Reading a nanobody interface with a bacterial glutaredoxin

The target was a bacterial glutaredoxin: MAEVIIYRTQYCPYCDMAKRLFREMEVPFEEIDITHDPEARAELIQRTGGKRTVPQIFINGTSVGGFTDVQALRRSGELDTMLATQ

The starting binder was a nanobody of 126 residues: QVQLVESGGGLVQAGGSLRLSCAASGRTSIPVVMGWFRQAQGKEREFVATISRSSRRIYYTNSVKGRFTISRDDATNTVYLQMNSLKPEDTAIYYCAAARILLPGGGRDPSDYKYWGQGTQVTVSS

Here is the predicted structure of the unmutated complex.
């Protein structure tokens, strides 16, 4: 089972859309609220190569970007491949 | 900032068991990946076991598979290492490590971790 983590803030429509996408696919995920966690935000920016937006989505430790990036991976079939990998 | 406090080390005879604990505290709530690394005298720090927050990805170094079990309690933000069938080769300082973001390769590379405990000595006598 792939490990899916969504880093989010409060009041984040794209975060909610990302959650719905994984629910539709019946893929379990965890979400981490970083609204009031500036240390986590700084680490996330560093880890993603400078991305400052939410959501930031990780699959098996790989940064795949935000909601629109995950949508593109789904349309290409690459998302299914990543989710099947352990 | 994450603070890690290890406990449970000590002296044990070969074939014995020990259980290490590592409690994570600080202003952050829950590390995403936690793990155990060890460093024997004169050697580099090496991967022992890692576990993700969901407990979906658990990794062991080959020499401890079947003898060591990593687990975590997210309610107390604590990771454990149950060490059974201990051998003299297991003698080392055992370090707890934590990351706030998901790490590639299951978190087996010590250079990927920002947060470390001070270590607890495990000595296995023959």

Residues are numbered sequentially along each chain, not by an antibody scheme. Every structure and binding outcome described here was computed, and none was measured.

The site combined a hydrophobic patch on the target (I5, Y7, L44 and F58) with surrounding acidic residues (E3, E30, D37, E39 and E43). The nanobody's CDR3 covered the patch with I101 and L102, while its R100 and K114 formed salt bridges nearby. CDR2 faced the target's E3 and E30, and CDR1 reached D37. Each candidate was made from the best design so far and compared with it.

The first candidate combined R57Y in CDR2 with L103I in CDR3 and was predicted to lower affinity relative to the starting design. R57 had rested against the target's E3, while L103 only grazed R47, N60 and G61. The variant could not be placed reliably, so its contacts were unknown, and the starting design was kept.

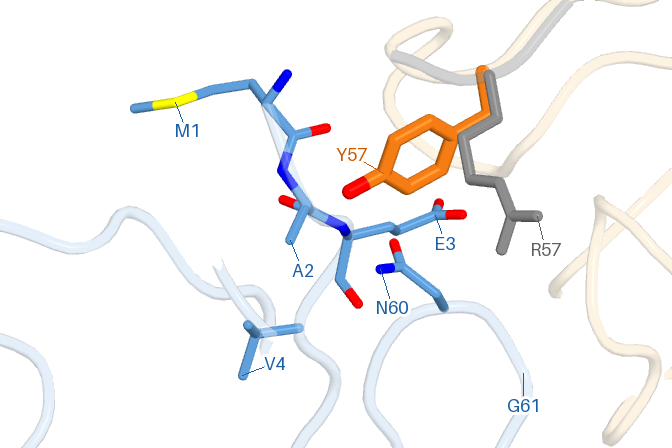
R57Y laid onto the earlier pose near target E3 and N60, with the old side chain gray, the new one orange and target residues blue. Only one of the repeated predictions is pictured each time, with dashes for its possible hydrogen bonds; the description keeps to bonds found in a majority of the models.

With T28L in CDR1 and K114S in CDR3, predicted affinity went down sharply. T28 had touched the target's D37, and K114 had formed a salt bridge with E43. No dependable pose emerged, but serine cannot supply that charge pairing, and leucine is a poor partner for an aspartate.

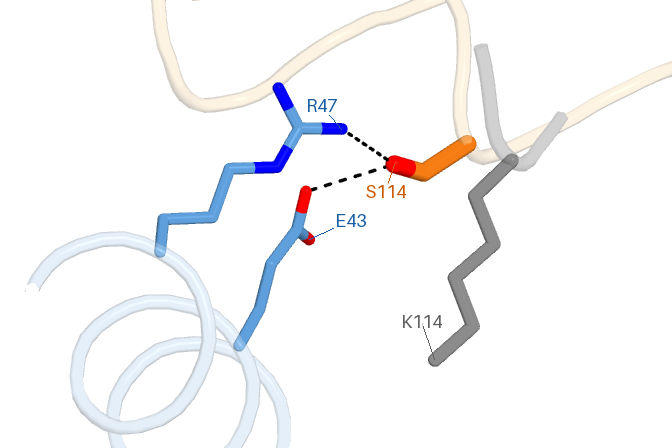
K114S beside target E43 and R47.

Introduced together into CDR2, S54A and R57I were a large setback for predicted binding. S54 had hydrogen bonded to the target's E3 and, through backbone, to E30. Alanine lacks the hydroxyl, and isoleucine removed a positive charge beside E3. Either could have mattered, though the binding geometry was uncertain.

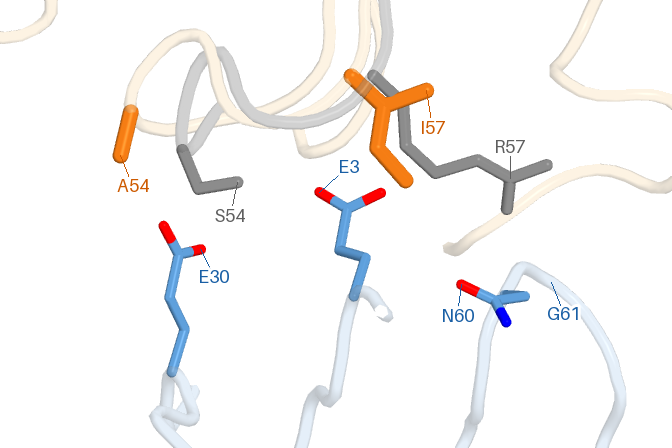
R57I and S54A laid onto the earlier pose near target E3 and E30.

For R57P with P104T in CDR3, the model expected binding to fall steeply and found no convincing arrangement. P104 had barely reached the target's R47 and G61. Proline restricts the backbone, so adding it to one loop and removing it from another may have reshaped both.

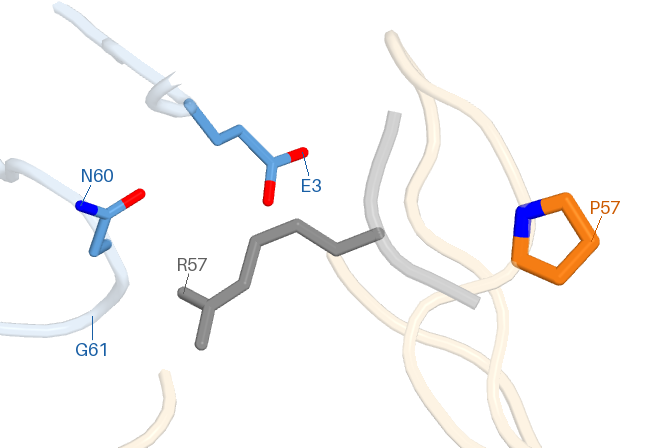
R57P laid onto the earlier pose near target E3, N60 and G61.

Against the same baseline, R53Y in CDR2 with L102K in CDR3 greatly lowered predicted affinity. R53 had formed a salt bridge with the target's E30, and L102 had nestled against E3, I5, F58, N60 and G61. The pose was unresolved, but the pair removed a useful charge and probably put another on a partly hydrophobic surface.

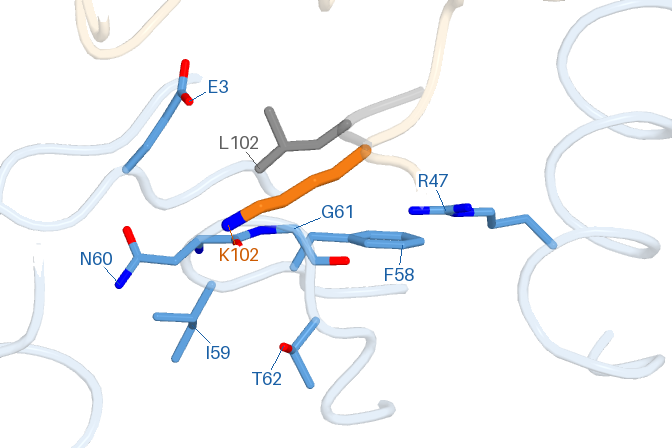
L102K laid onto the earlier pose near target E3, R47 and F58.

Predicted affinity for the R57F and L103W variant went down. Large aromatic rings replaced the arginine beside the target's E3 and a leucine at the edge of the site. Without a trustworthy pose, crowding was only a possible explanation.

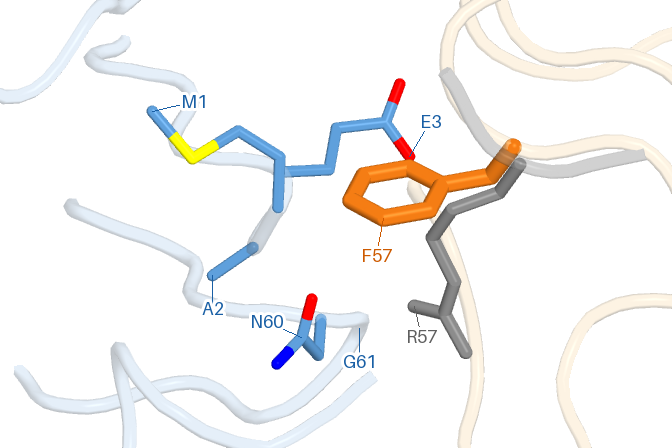
R57F laid onto the earlier pose near target M1, E3 and N60.

The pairing of R57N and K114R was an improvement for predicted binding. N57 stayed against the target's E3 and added a hydrogen bond to the backbone of M1. R114 lay against E43, preserving the positive charge, although the lysine's salt bridge was not seen. The new hydrogen bond may have helped, but neither substitution was tested alone. Both were carried forward in the new best design so far.

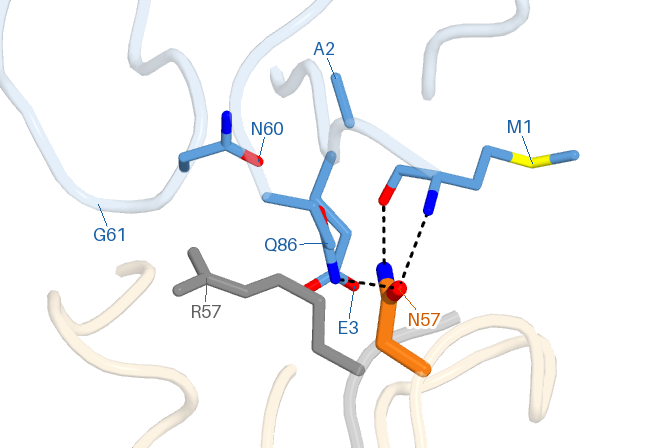
R57N beside target M1, E3 and N60.

For S54H with I101D, the model expected a large fall in binding. S54 had been hydrogen bonding to the target's E30, and I101 had fitted among Y7, E43, L44, R47 and F58. No reliable complex was obtained. An aspartate there would bury a negative charge near E43, which plausibly cost a great deal.

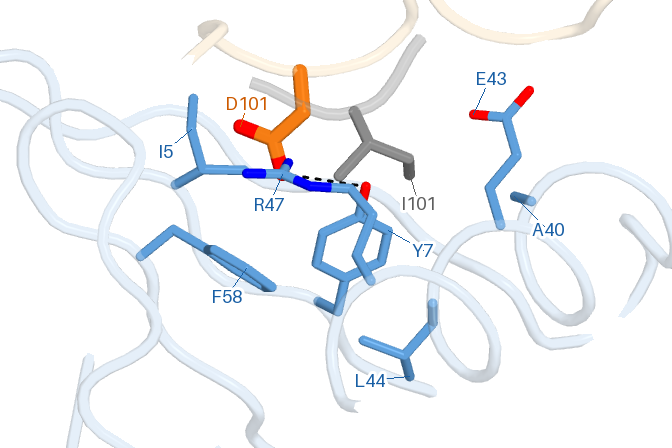
I101D among target Y7, E43, L44 and F58.

Relative to the best design so far, S52G in CDR2 with R100F in CDR3 sharply lowered computed affinity. S52 had hydrogen bonded to the target's E3, while R100 had formed salt bridges with D37 and E39. The placement became doubtful, and neither new residue could reproduce those side-chain interactions.

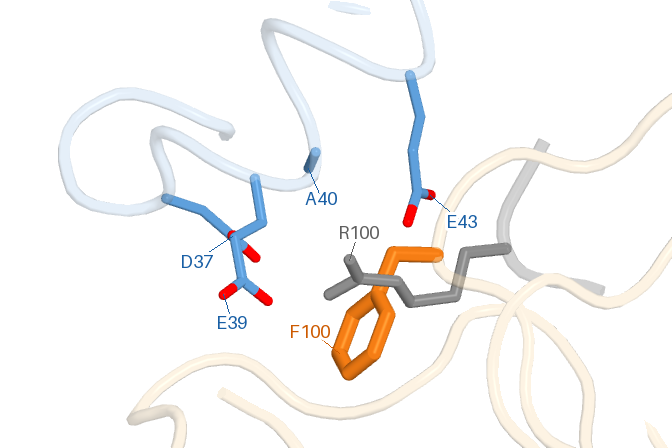
R100F near target D37, E39 and A40.

Predicted affinity dropped far with T28G and S29E in CDR1. Both original residues had by now been hydrogen bonding to the target's D37. Glycine has no hydroxyl and glutamate would be expected to repel D37, although there was no credible pose to confirm this.

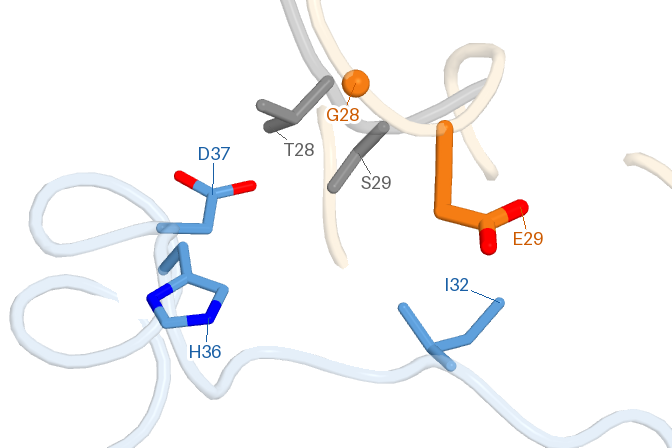
S29E and T28G near target I32, H36 and D37.

Together, R53T and I101G were a major setback for modelled binding, and the pose was again unsettled. Threonine could not replace the salt bridge to the target's E30. Glycine presumably left empty the space that I101 had filled against Y7, L44 and F58.

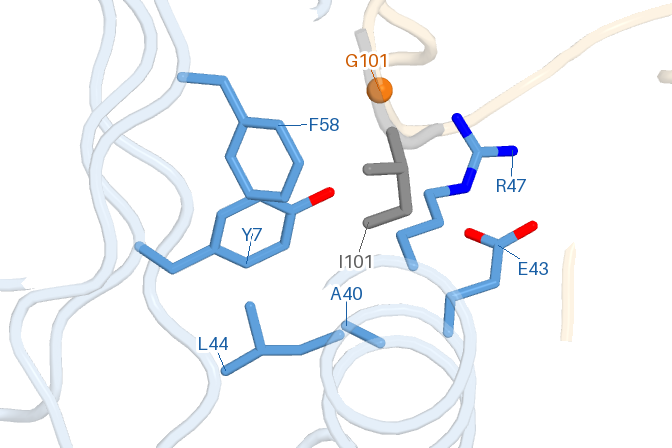
I101G among target Y7, L44, R47 and F58.

For L102N with P104L, binding was expected to fall substantially. Asparagine offered a polar amide where leucine had met the target's I5 and F58, and losing the peripheral proline may have loosened CDR3. The model could not position this variant with confidence.

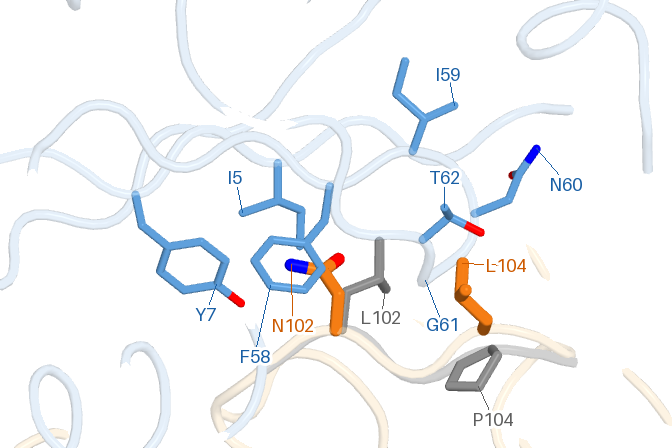
L102N and P104L laid onto the earlier pose near target I5, F58 and N60.

Compared with the best design so far, V32I in CDR1 with L102F greatly reduced predicted affinity. The binder's V32 had touched the target's I5 and I32, and L102 also touched I5. Both replacements were hydrophobic but larger, so they may have overfilled this area, though no firm pose was available to show it.

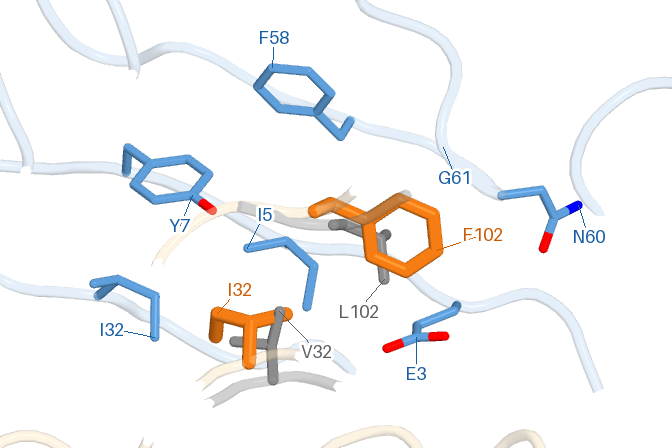
Binder substitutions L102F and V32I near target I5, I32 and F58.

Predicted affinity for the variant with L102P and G105N, both in CDR3, went up. P102 lay against the target's Y7, F58 and G61 and kept a backbone hydrogen bond with R47, giving up leucine's contacts with E3, I5 and N60 and its backbone bond with Y7. G105 had brushed N60, whereas N105 made no lasting contact. Elsewhere, the binder's S54 gained hydrogen bonds to E3, while S29 lost its bond to D37 and N57 its bond to M1. The compact, rigid proline may have seated the loop better, but N105 could also have affected its shape. Both substitutions were carried forward.

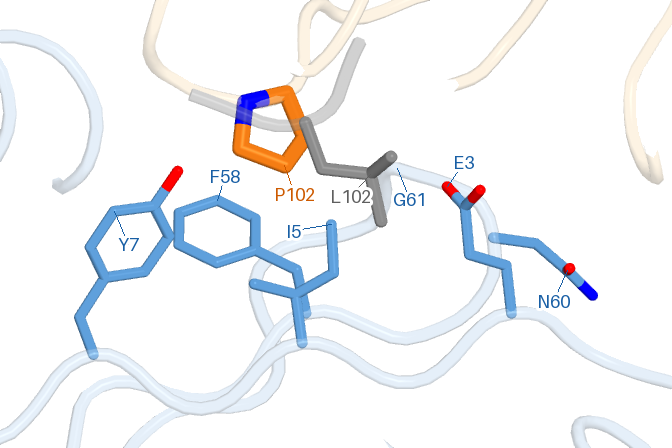
L102P near target Y7, F58 and G61.

Introduced into this updated binder, S29D and V32M in CDR1 were a setback for predicted binding. S29 had only skimmed the target's I32, and D29 sat close to the like charge of D37. M32 kept valine's contact with the target's I5 and also reached its I32. Repulsion may have outweighed that extra packing.

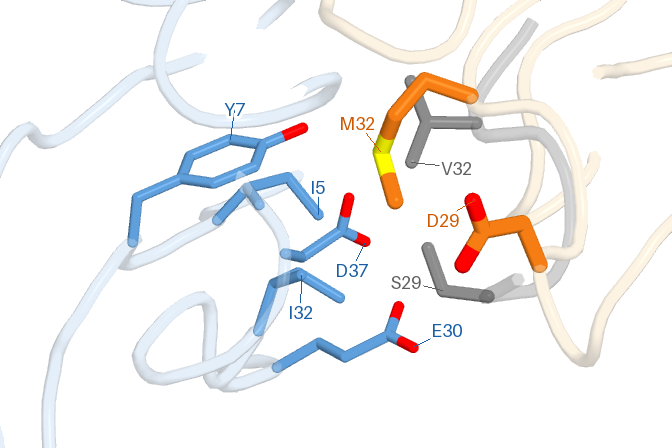
Binder substitutions V32M and S29D near target I5, I32 and D37.

For S54Y with N57D, the model expected binding to fall a long way. Y54 touched the target's E3, I5 and E30 and hydrogen bonded to E30, but lost serine's bonds to E3. N57 had been bonding to N60, whereas D57 found no stable partner. The binder's S55 and R100 gained backbone hydrogen bonds with E3 and E43 respectively, while R56 left M1 and Y115 lost its bond to E39. New contacts evidently did not compensate, perhaps because of the bulky ring or the added negative charge near E3.

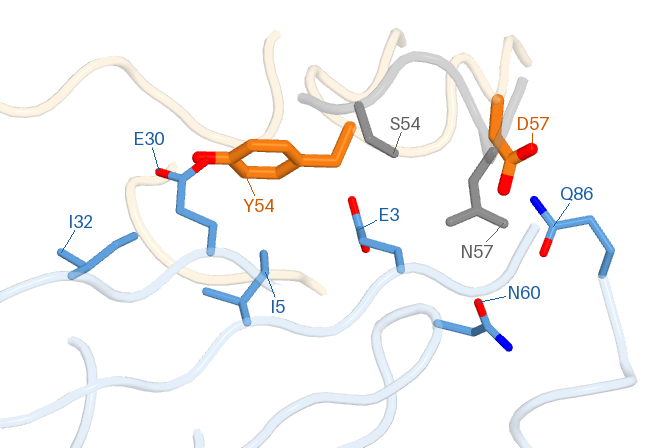
S54Y and N57D near target E3, E30 and N60.

From the same baseline, S29K with S52G lowered predicted affinity. K29 made no consistent contact, and G52 scarcely reached the target's E3, to which serine had hydrogen bonded. The binder's N57 gained a bond to E3, but S54 lost one, and Y115 lost its bond to E39. This suggested that the serines worked together in holding E3.

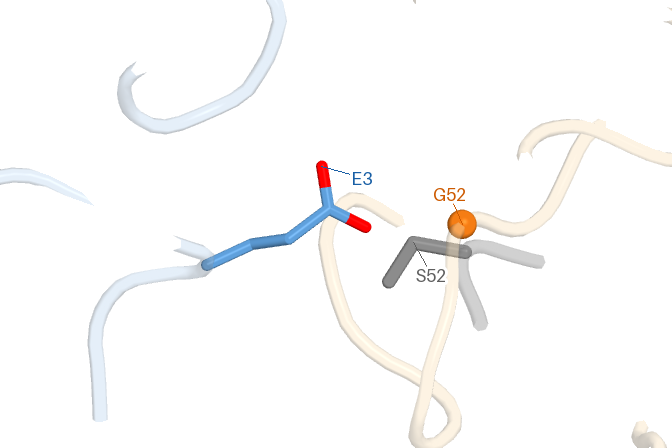
S52G beside target E3.

Predicted affinity for the N57L and P104R variant went up, and both substitutions were kept. L57 exchanged a hydrogen bond with the target's N60 for close contact with E3 and N60. R104 only grazed R47, which proline had rested against. Leucine may have fitted this edge well, and arginine may have suited the acidic site, but the contacts did not clearly explain the gain.

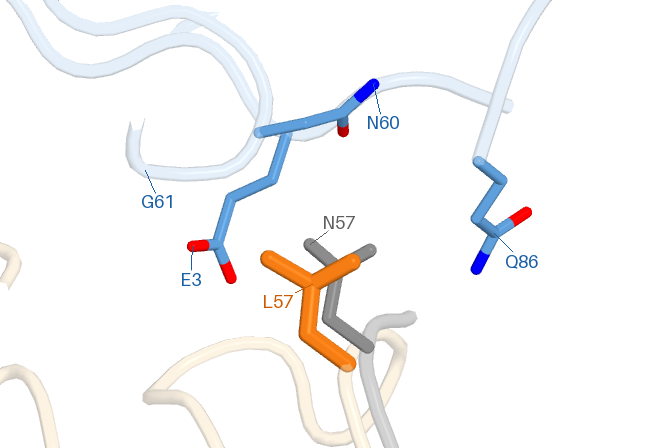
N57L beside target E3, N60 and G61.

That candidate was the best design overall. It carried R57L, L102P, P104R, G105N and K114R, had a confidently modelled interface, and was predicted to bind far better than the start.

Its sequence was: QVQLVESGGGLVQAGGSLRLSCAASGRTSIPVVMGWFRQAQGKEREFVATISRSSRLIYYTNSVKGRFTISRDDATNTVYLQMNSLKPEDTAIYYCAAARIPLRNGGRDPSDYRYWGQGTQVTVSS

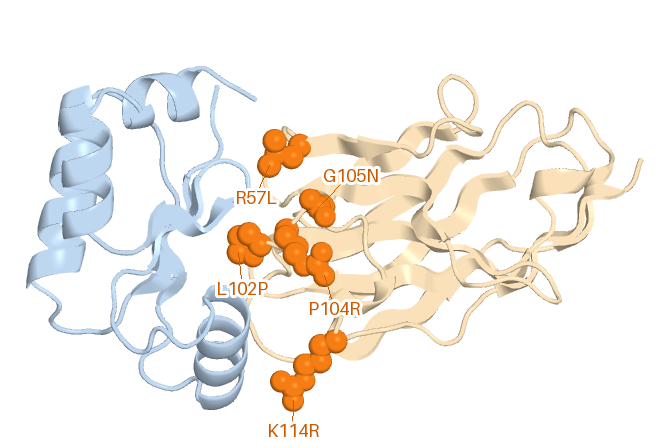
The final complex, with the target pale blue, the binder pale orange and side chains that differ from the start as orange spheres.

Since substitutions always came in pairs, the lessons for single positions remained inferences. At the centre, the predictions favored a hydrophobic side chain at binder position 101, where isoleucine met the target's Y7, L44 and F58, and a compact nonpolar one at 102, preferably proline. Around this core they favored positive charges, with the binder's R53 facing E30, R100 facing D37 and R114 facing E39 and E43, supported by hydrogen bonds from Y115. Small hydroxyl side chains at 52 and 54 suited the target's E3. Position 57 accepted asparagine or leucine, so it did not need a charge.

The predictions argued against adding acidic residues at binder positions 29, 57 or 101, removing the side chain at 52 or 101, and giving up the salt bridges. Candidates with aromatic rings at 54, 57 or 102, or with lysine or asparagine at 102, also fared poorly. Overall, they favored a snug hydrophobic core ringed by positive charges and small hydrogen-bond donors.